A phenylalanine on a β-strand anchors this binding site on holo-[acyl-carrier-protein] synthase from Pseudomonadota. It belongs to a largely hydrophobic sheet surface, bordered by an acidic loop and by a helix bearing glutamate and lysine. The binder is a nanobody, numbered sequentially along its chain. All structures and binding outcomes described here are computed predictions, not measurements.

Target sequence: MIGTDIIDKRRIATLYQKHGQRLAEKILHPDELAQLPAQKDPVRYLALRWAAKEALGKAFGTGLRAPLVMPAICLSKNALGAPAFAPTIVVQTMQTARHIAQIHLSLSDEHDYAVAFVWCEAAR

Starting nanobody: QVQLVESGGGMVQPGGSLRLSCAASGFTFSSYAMSWVRRAPGKGPEWVSTIIPSGDGISYADSVKGRFTISRDNAKNTLYLQMNSLKPEDTALYYCARIPGSGSSYGRFHWGQGTQVTVSS

Structure prediction before any mutation:
């Protein structure tokens, strides 16, 4: 199961200018929201997380709808420092139900775009 | 229906170059973002690069940045990957992939059978 998404950071910049904290609360898990004030580039931070969460919804085959809403998903780093999804309740539950051994995440941004790629490695 | 056919792989020495092609059919190629993904022996798929429908938005994985160039020719329904300064760690099966459109609630991820790239001295 694979999902990918690409987000135009300029659209995020426009939305953030209009909605500020309300946009951040729609995209971010509380733990991610707590880190937002420390970000030098909050638009980049939001865009990468939005792209990652959209890619996860595609990889699960559900899209981003209840229970898999964006604030229920949290990005972290694994032991190697690479981006990963934290094992939140919703993500763990859906991962188990789908017999997924591991969820792999790749992130990049260049110029005006953020890209995410998610691969769900099947158990066995 | 949707078909993606990769070609252009082969054996090459470290430092060499290859150009991969992906022929697309069965869908409106110019409407879809496209990616290259590779799978090295004993590893899972690794994202390489993505290009948006217009060709103006491009991103690369850190491992290939500066060495690989993605491009597309919408008139020929073809996706390309120019690979320069190849390293043994670039040895993999390379797939082109169509990114599901935003209008689908959970569109299918589509990719071909891949083309093998082998970099060895």
């Amino acid at each position: 199961m694979i999902g990918t998404d690409i987000i135009d950071k300029r659209r995020i910049a426009t939305l953030y200018q209009k909605h500020g904290q309300r946009l951040a609360e729609k995209i971010l898990h509380p733990d991610e929201l707590a880190q937002l004030p420390a970000q030098k580039d909050p638009v980049r931070y939001l865009a990468l997380r939005w792209a990652a969460k959209e890619a996860l919804g595609k990889a699960f085959g559900t899209g981003l709808r209840a229970p898999l809403v964006m604030p229920a998903i949290c990005l972290s780093k694994n032991a190697l420092g690479a981006p990963a999804f934290a094992p939140t309740i919703v993500v763990q539950t859906m991962q188990t139900a789908r017999h997924i051994a591991q969820i792999h995440l790749s992130l990049s941004d260049e110029h005006d775009y953020a890209v995410a790629f998610v691969w769900c490695e099947a158990a066995r | 229906q949707v078909q993606l056919v990769e070609s252009g792989g082969g054996m090459v020495q470290p430092g060499g170059s290859l150009r991969l092609s992906c022929a697309a059919s069965g869908f409106t190629f110019s409407s879809y973002a496209m990616s290259w993904v590779r799978r090295a022996p004993g590893k899972g798929p690794e994202w390489v690069s993505t290009i948006i429908p217009s060709g103006d938005g491009i991103s690369y994985a850190d491992s290939v940045k500066g060495r690989f160039t993605i491009s597309r020719d919408n008139a020929k329904n073809t996706l390309y990957l120019q690979m320069n300064s190849l390293k043994p760690e670039d040895t993999a099966l390379y797939y082109c992939a169509r990114i599901p459109g935003s209008g689908s609630s959970y569109g299918r991820f589509h990719w071909g059978q891949g083309t093998q790239v082998t970099v060895s001295s």

At the start, the nanobody's framework residues Val37, Pro45, Trp47 and Trp111 cover a patch formed by target Ile2, Ser108, Val115, Phe117 and Trp119, while its Lys65 pairs with target Glu110. The CDR2 loop lies by target Tyr113, and CDR3 reaches target Thr4 and Lys58.

## Mutant 1: Ile52Thr

Binder Ile52, in CDR2, rests against target Ile6 and Tyr113. With threonine in its place, the modelled interaction gets much stronger, and this mutant becomes the current lead. Thr52 keeps both contacts, and binder Asp56 gains a hydrogen bond to target Tyr113. The smaller side chain may let the loop settle around the tyrosine.

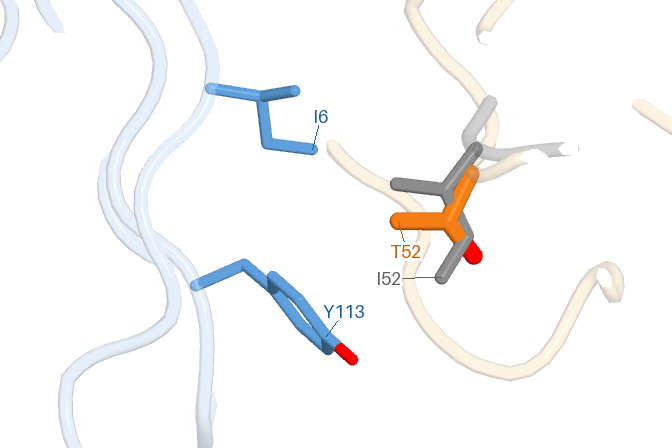
Ile52Thr beside target Ile6 and Tyr113, with the old side chain gray, the new one orange and target residues blue. Here and below, any dashes link polar atoms that lie close in one sampled model; the text counts only contacts that most of the models share.

## Mutant 2: Gly57Ile and Phe109His

In the current lead, CDR2 Gly57 grazes target Tyr113, and CDR3 Phe109 lies over target Ile2, Gly3 and Thr4. Predicted binding is far weaker with these two edits, and no reliable binding position emerges. Lost glycine flexibility or a more polar ring on the sheet could be responsible, but the pair does not separate them.

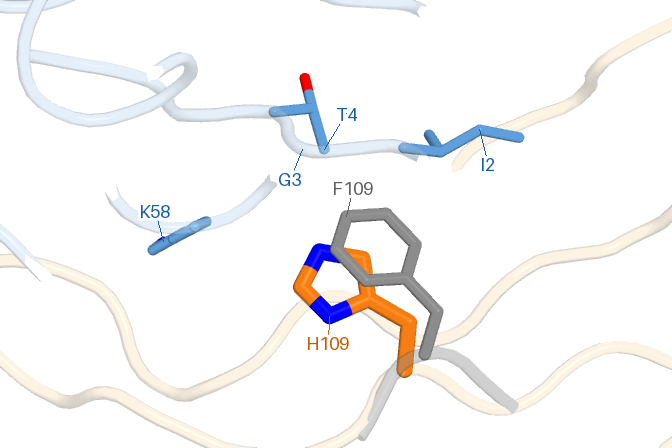
Phe109His, overlaid on the lead's pose, with target Ile2, Gly3, Thr4 and Lys58.

## Mutant 3: Ser59Gln

Ser59 of CDR2 hydrogen-bonds to target Ser108 and touches target Val115. Lengthening it to glutamine leaves predicted binding about the same, so serine stays. Gln59 preserves both interactions, adds contact with target Asp109 and Glu110, and bonds to the target backbone at Glu110 and Tyr113. The cost of ordering a flexible side chain may cancel these gains.

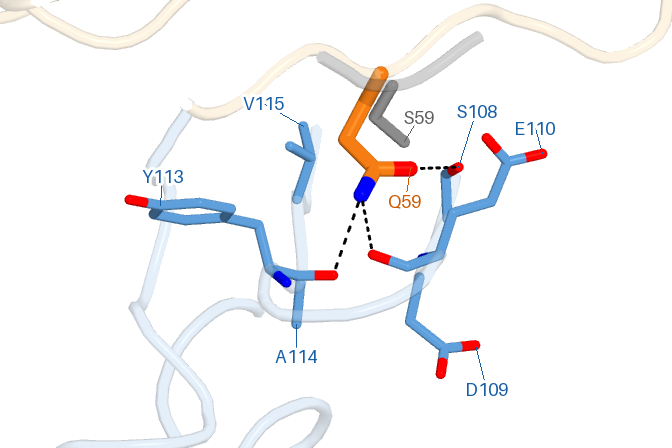
Ser59Gln with target Ser108, Asp109, Glu110, Tyr113 and Val115.

## Mutant 4: Asp56Tyr and Phe109Arg

These edits replace binder Asp56, the hydrogen-bond partner of target Tyr113, and binder Phe109, which covers target Ile2 through Thr4. The mutant is expected to be a much weaker binder and cannot be placed with confidence. Removing the carboxylate and bringing a charge to a hydrophobic patch are both plausible causes.

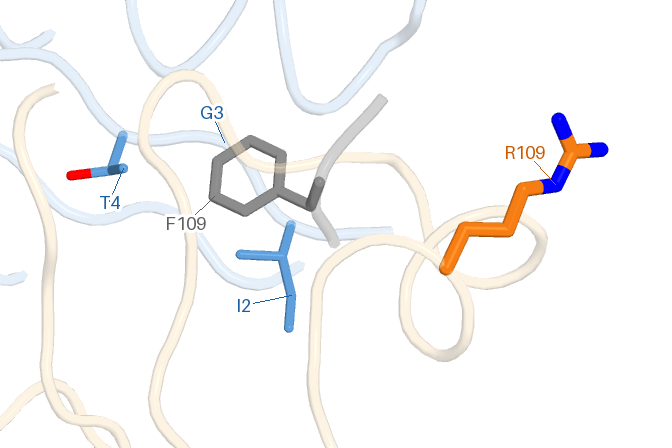
Phe109Arg, overlaid on the lead's pose, with target Ile2, Gly3 and Thr4.

## Mutant 5: Ile99Tyr

Ile99, at the base of CDR3, sits against target Thr4. Tyrosine here is predicted to impair binding severely. There is no dependable complex to inspect, but the large ring probably cannot fit the space that isoleucine occupies.

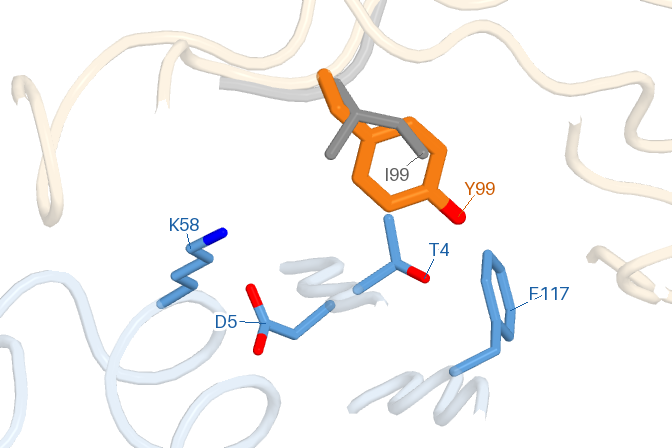
Ile99Tyr, overlaid on the lead's pose, with target Thr4, Asp5, Lys58 and Phe117.

## Mutant 6: Gly57Tyr and Ser105Thr

Both original residues make only light contact, binder Gly57 with target Tyr113 and CDR3 Ser105 with target Arg65. The modelled interaction gets far weaker, and the nanobody's position becomes uncertain. Glycine to tyrosine is the more drastic change and thus the likelier cause, although neither edit is tested alone.

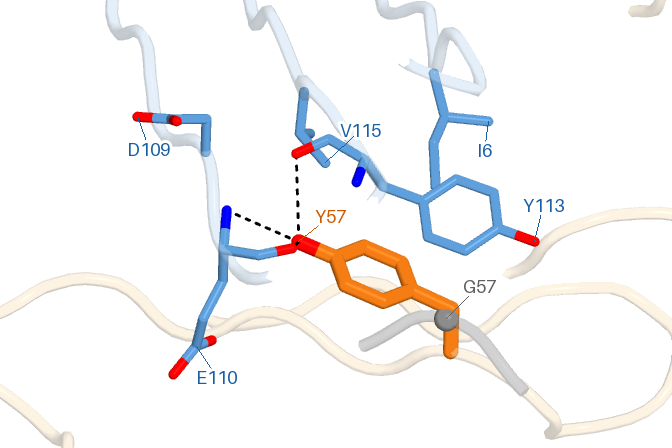
Gly57Tyr with target Ile6, Asp109, Glu110, Tyr113 and Val115.

## Mutant 7: Tyr106Thr

CDR3 Tyr106 touches target Gly61 and Thr62 in the starting design but has no consistent partner in the current lead. Swapping it for threonine makes little difference to predicted binding, and the edit is not kept. Thr106 also finds no lasting contact, suggesting that the ring contributes little here.

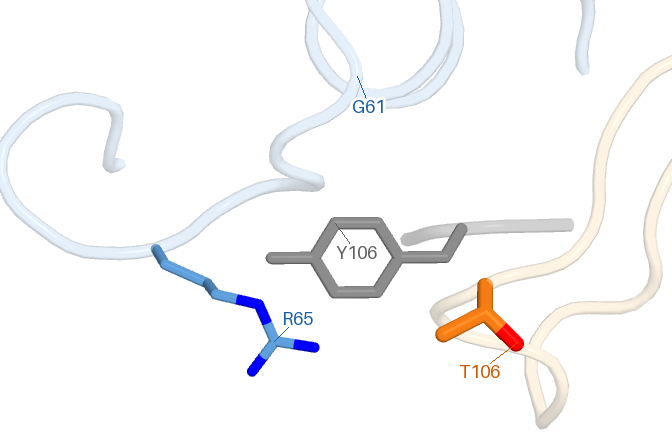
Tyr106Thr with target Gly61 and Arg65.

## Mutant 8: Ser105His

Binder Ser105, which brushes target Arg65, now changes alone. The modelled interaction is essentially unchanged, and the lead keeps serine. Histidine makes no persistent contact with the target, as might be expected at the rim of an interface.

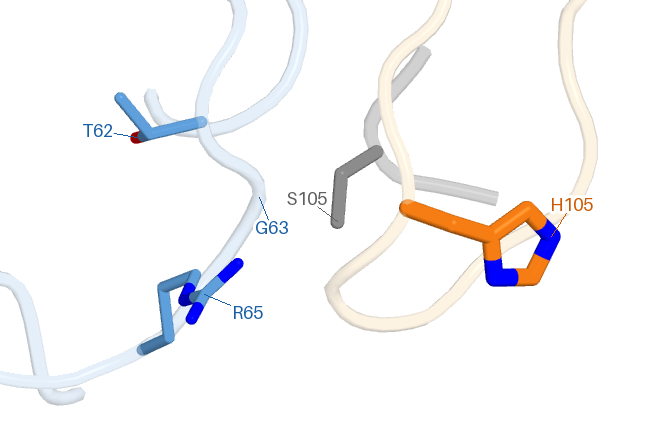
Ser105His with target Thr62, Gly63 and Arg65.

## Mutant 9: Ile99Asn

This edit trades binder Ile99, against target Thr4, for a polar residue of roughly similar length. Predicted binding is weaker. Asn99 still meets Thr4, but binder Pro100 loses its backbone hydrogen bond to target Lys58. New contacts, from binder Tyr106 to target Arg65 and binder Phe109 to target Phe117, do not compensate. A compact, branched hydrophobic residue at 99 may help position the loop that follows.

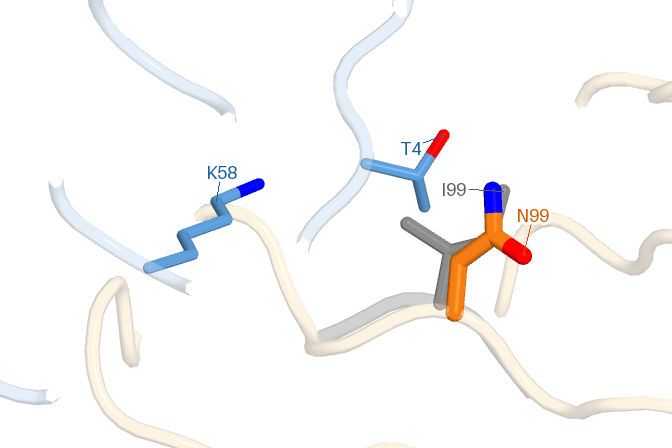
Ile99Asn with target Thr4 and Lys58.

## Mutant 10: Gly57Glu

A single edit puts an acidic side chain where binder Gly57 skims target Tyr113. It is predicted to impair binding greatly, leaving no well-defined complex. Changing this position is therefore enough to do harm, whether through charge, bulk or a restricted backbone.

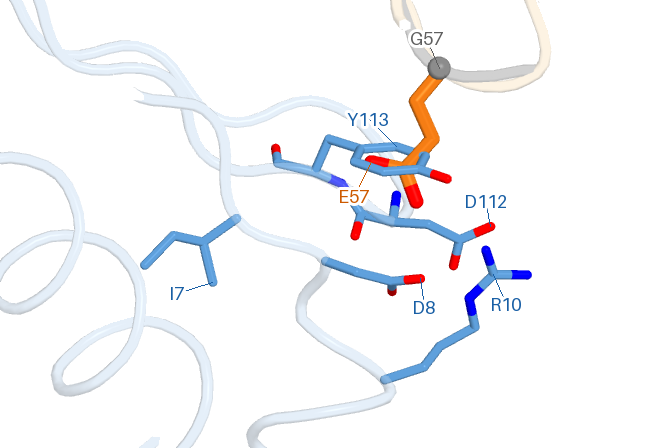
Gly57Glu, overlaid on the lead's pose, with target Ile7, Asp8, Arg10, Asp112 and Tyr113.

## Mutant 11: Gly57Asn

Asparagine, neutral and shorter than glutamate, replaces the same binder glycine beside target Tyr113. This too is expected to be a far weaker binder. The nanobody adopts a different pose, with Asn57 touching target Met1 and Ile2 and bonding to the Met1 backbone. Charge alone cannot explain both results, so CDR2 probably favors a shape that glycine adopts most easily.

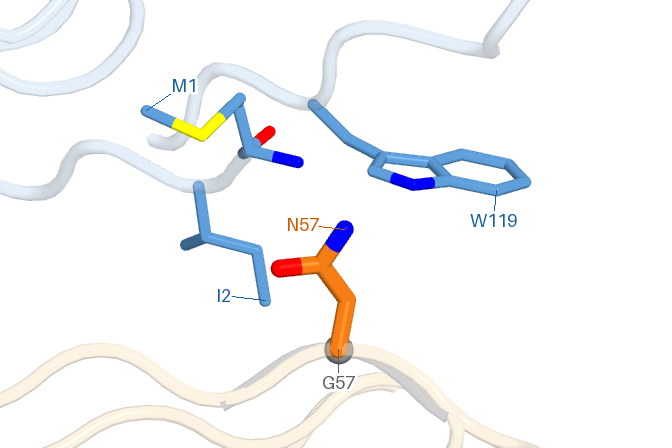
Gly57Asn with target Met1, Ile2 and Trp119, the earlier binder overlaid on the mutant's pose.

## Mutant 12: Ile99Val and Gly101Pro

Two CDR3 edits shorten Ile99, on target Thr4, and stiffen Gly101, which only just reaches target Lys58. Predicted binding is much stronger, and both edits join Thr52 in the current lead.

Val99 keeps the Thr4 contact, and the Pro101 backbone hydrogen-bonds to Lys58. Further bonds appear along the loop: binder Ser102 to target Asp5, the binder Gly103 backbone to target Glu54, and the binder Ser105 backbone to that of target Gly63. Proline may preorganize the loop while valine gives it room, but the credit cannot be divided.

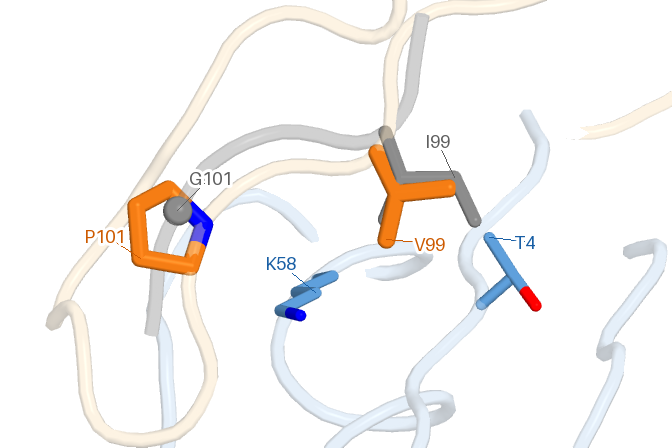
Ile99Val and Gly101Pro with target Thr4 and Lys58.

## Mutant 13: Gly103Pro

Another proline enters CDR3, at Gly103, whose backbone bonds to target Glu54. The modelled interaction gets much weaker. Pro103 has no stable target contact, binder Pro100 stops packing against target Lys58, and binder Ser105 loses its bond to target Gly63. Proline has no amide hydrogen to donate to a glutamate, and its ring likely distorts the loop as well.

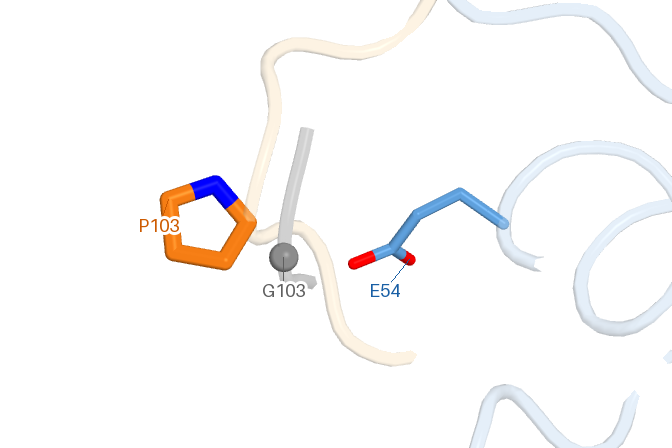
Gly103Pro with target Glu54.

## Mutant 14: Pro100Asp

Binder Pro100 leans on target Lys58 and hydrogen-bonds to it through the backbone. Aspartate is predicted to improve binding and is carried into the current lead.

Asp100 retains the backbone bond, while binder Ser102 adds a backbone bond to target Asp5 and contact with target Glu54. Some interactions lapse: binder Ser59, Ser105 and Phe109 part from target Val115, Gly63 and Thr4, respectively. A negative charge near the lysine may help, though no salt bridge appears, or a freer backbone may seat Ser102 better.

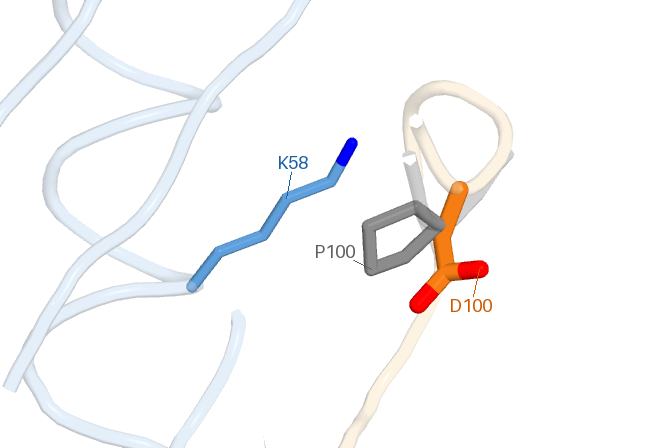
Pro100Asp with target Lys58.

## Mutant 15: Ser105Phe

Binder Ser105 has no regular target partner in the current lead. With phenylalanine there, predicted binding holds level, and the edit is set aside. The ring reaches target Thr62 and Arg65, but binder Asp56 no longer packs against target Tyr113. The changes may offset each other, or contacts at this rim may simply be worth little.

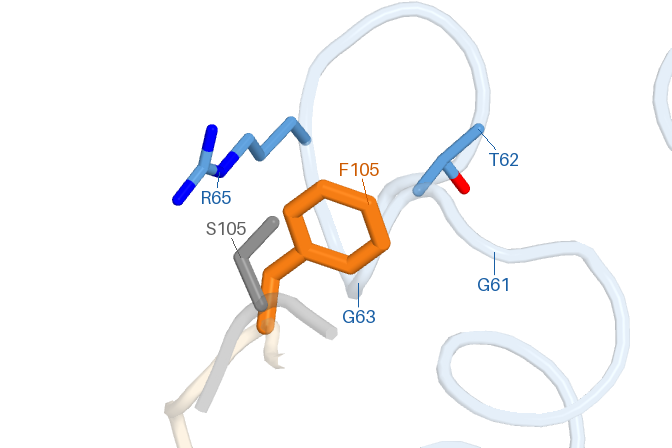
Ser105Phe with target Gly61, Thr62, Gly63 and Arg65.

## Mutant 16: Ile58His and Ser102Asn

CDR2 Ile58 lightly touches target Glu110, while CDR3 Ser102 bonds to target Asp5 and rests on target Glu54. The double mutant is expected to bind about as well as the lead, which stands. His58 remains marginal. Asn102 keeps the Glu54 contact but bonds to target Lys58 instead of Asp5.

Elsewhere, binder Pro101 and Gly103 lose their backbone bonds to the target and binder Asp56 its packing, while binder Thr50 meets target Ile6 and binder Ser59 bonds to target Ser108. One network of contacts appears to substitute for another.

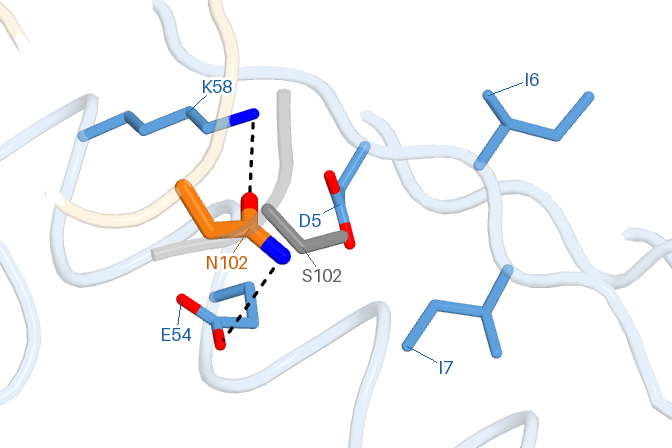
Ser102Asn with target Asp5, Ile6, Ile7, Glu54 and Lys58.

## Mutant 17: Gly57Tyr and Gly103His

Rings replace two binder glycines: Gly57, at the edge of target Tyr113, and Gly103, backbone-bonded to target Glu54. Predicted binding is weaker, and neither edit is kept. Tyr57 lies against target His111 and Tyr113, and His103 engages Glu54 through both backbone and side chain. Binder Ser59 also gains a bond to target Ser108, but binder Asp56 loses its hydrogen bond and packing with target Tyr113. Disturbance of CDR2 would fit the other Gly57 mutants, though His103 may contribute.

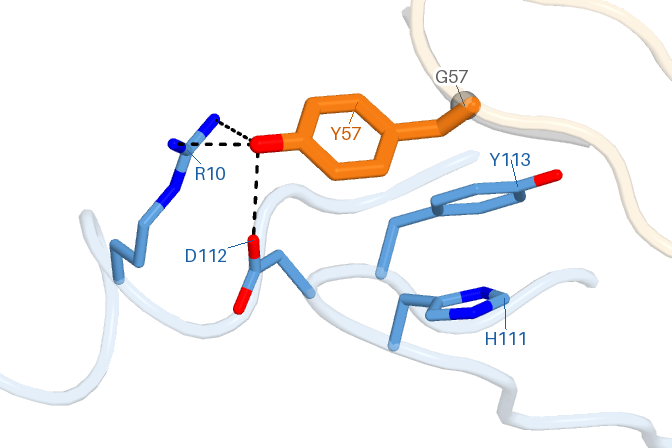
Gly57Tyr with target Arg10, His111, Asp112 and Tyr113.

## What the target wants

The best design is mutant 14, which carries Ile52Thr, Ile99Val, Pro100Asp and Gly101Pro. Its interface is modelled with confidence, and its predicted binding is far stronger than that of the start.

Final nanobody: QVQLVESGGGMVQPGGSLRLSCAASGFTFSSYAMSWVRRAPGKGPEWVSTITPSGDGISYADSVKGRFTISRDNAKNTLYLQMNSLKPEDTALYYCARVDPSGSSYGRFHWGQGTQVTVSS

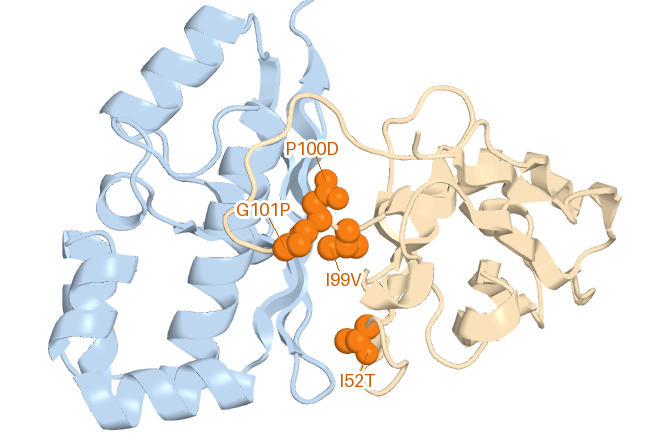
The final complex, with the target pale blue, the binder pale orange and side chains that differ from the start as orange spheres.

The predictions favor a hydrophobic face over the target's sheet around Ile2, Val115 and Phe117. Binder Val37, Pro45, Trp47, Thr50, Phe109 and Trp111 supply it, flanked by the salt bridge from binder Lys65 to target Glu110. Of these, only Phe109 is varied, and its polar replacements fare poorly, always alongside another edit.

Beside target Tyr113, the favored CDR2 has a small threonine at 52, a hydrogen-bonding aspartate at 56 and glycine at 57. The favored CDR3 has a compact aliphatic residue at 99, followed by Asp100, Pro101, Ser102 and Gly103, which bond to target Asp5, Glu54 and Lys58 mostly through the binder backbone.

The predictions disfavor replacing binder Gly57, a bulky or polar residue at 99, and proline at 103. Binder positions 59, 105 and 106 tolerate the single edits tried without benefit. On this surface, loop shape appears to matter more to predicted binding than extra side-chain contacts.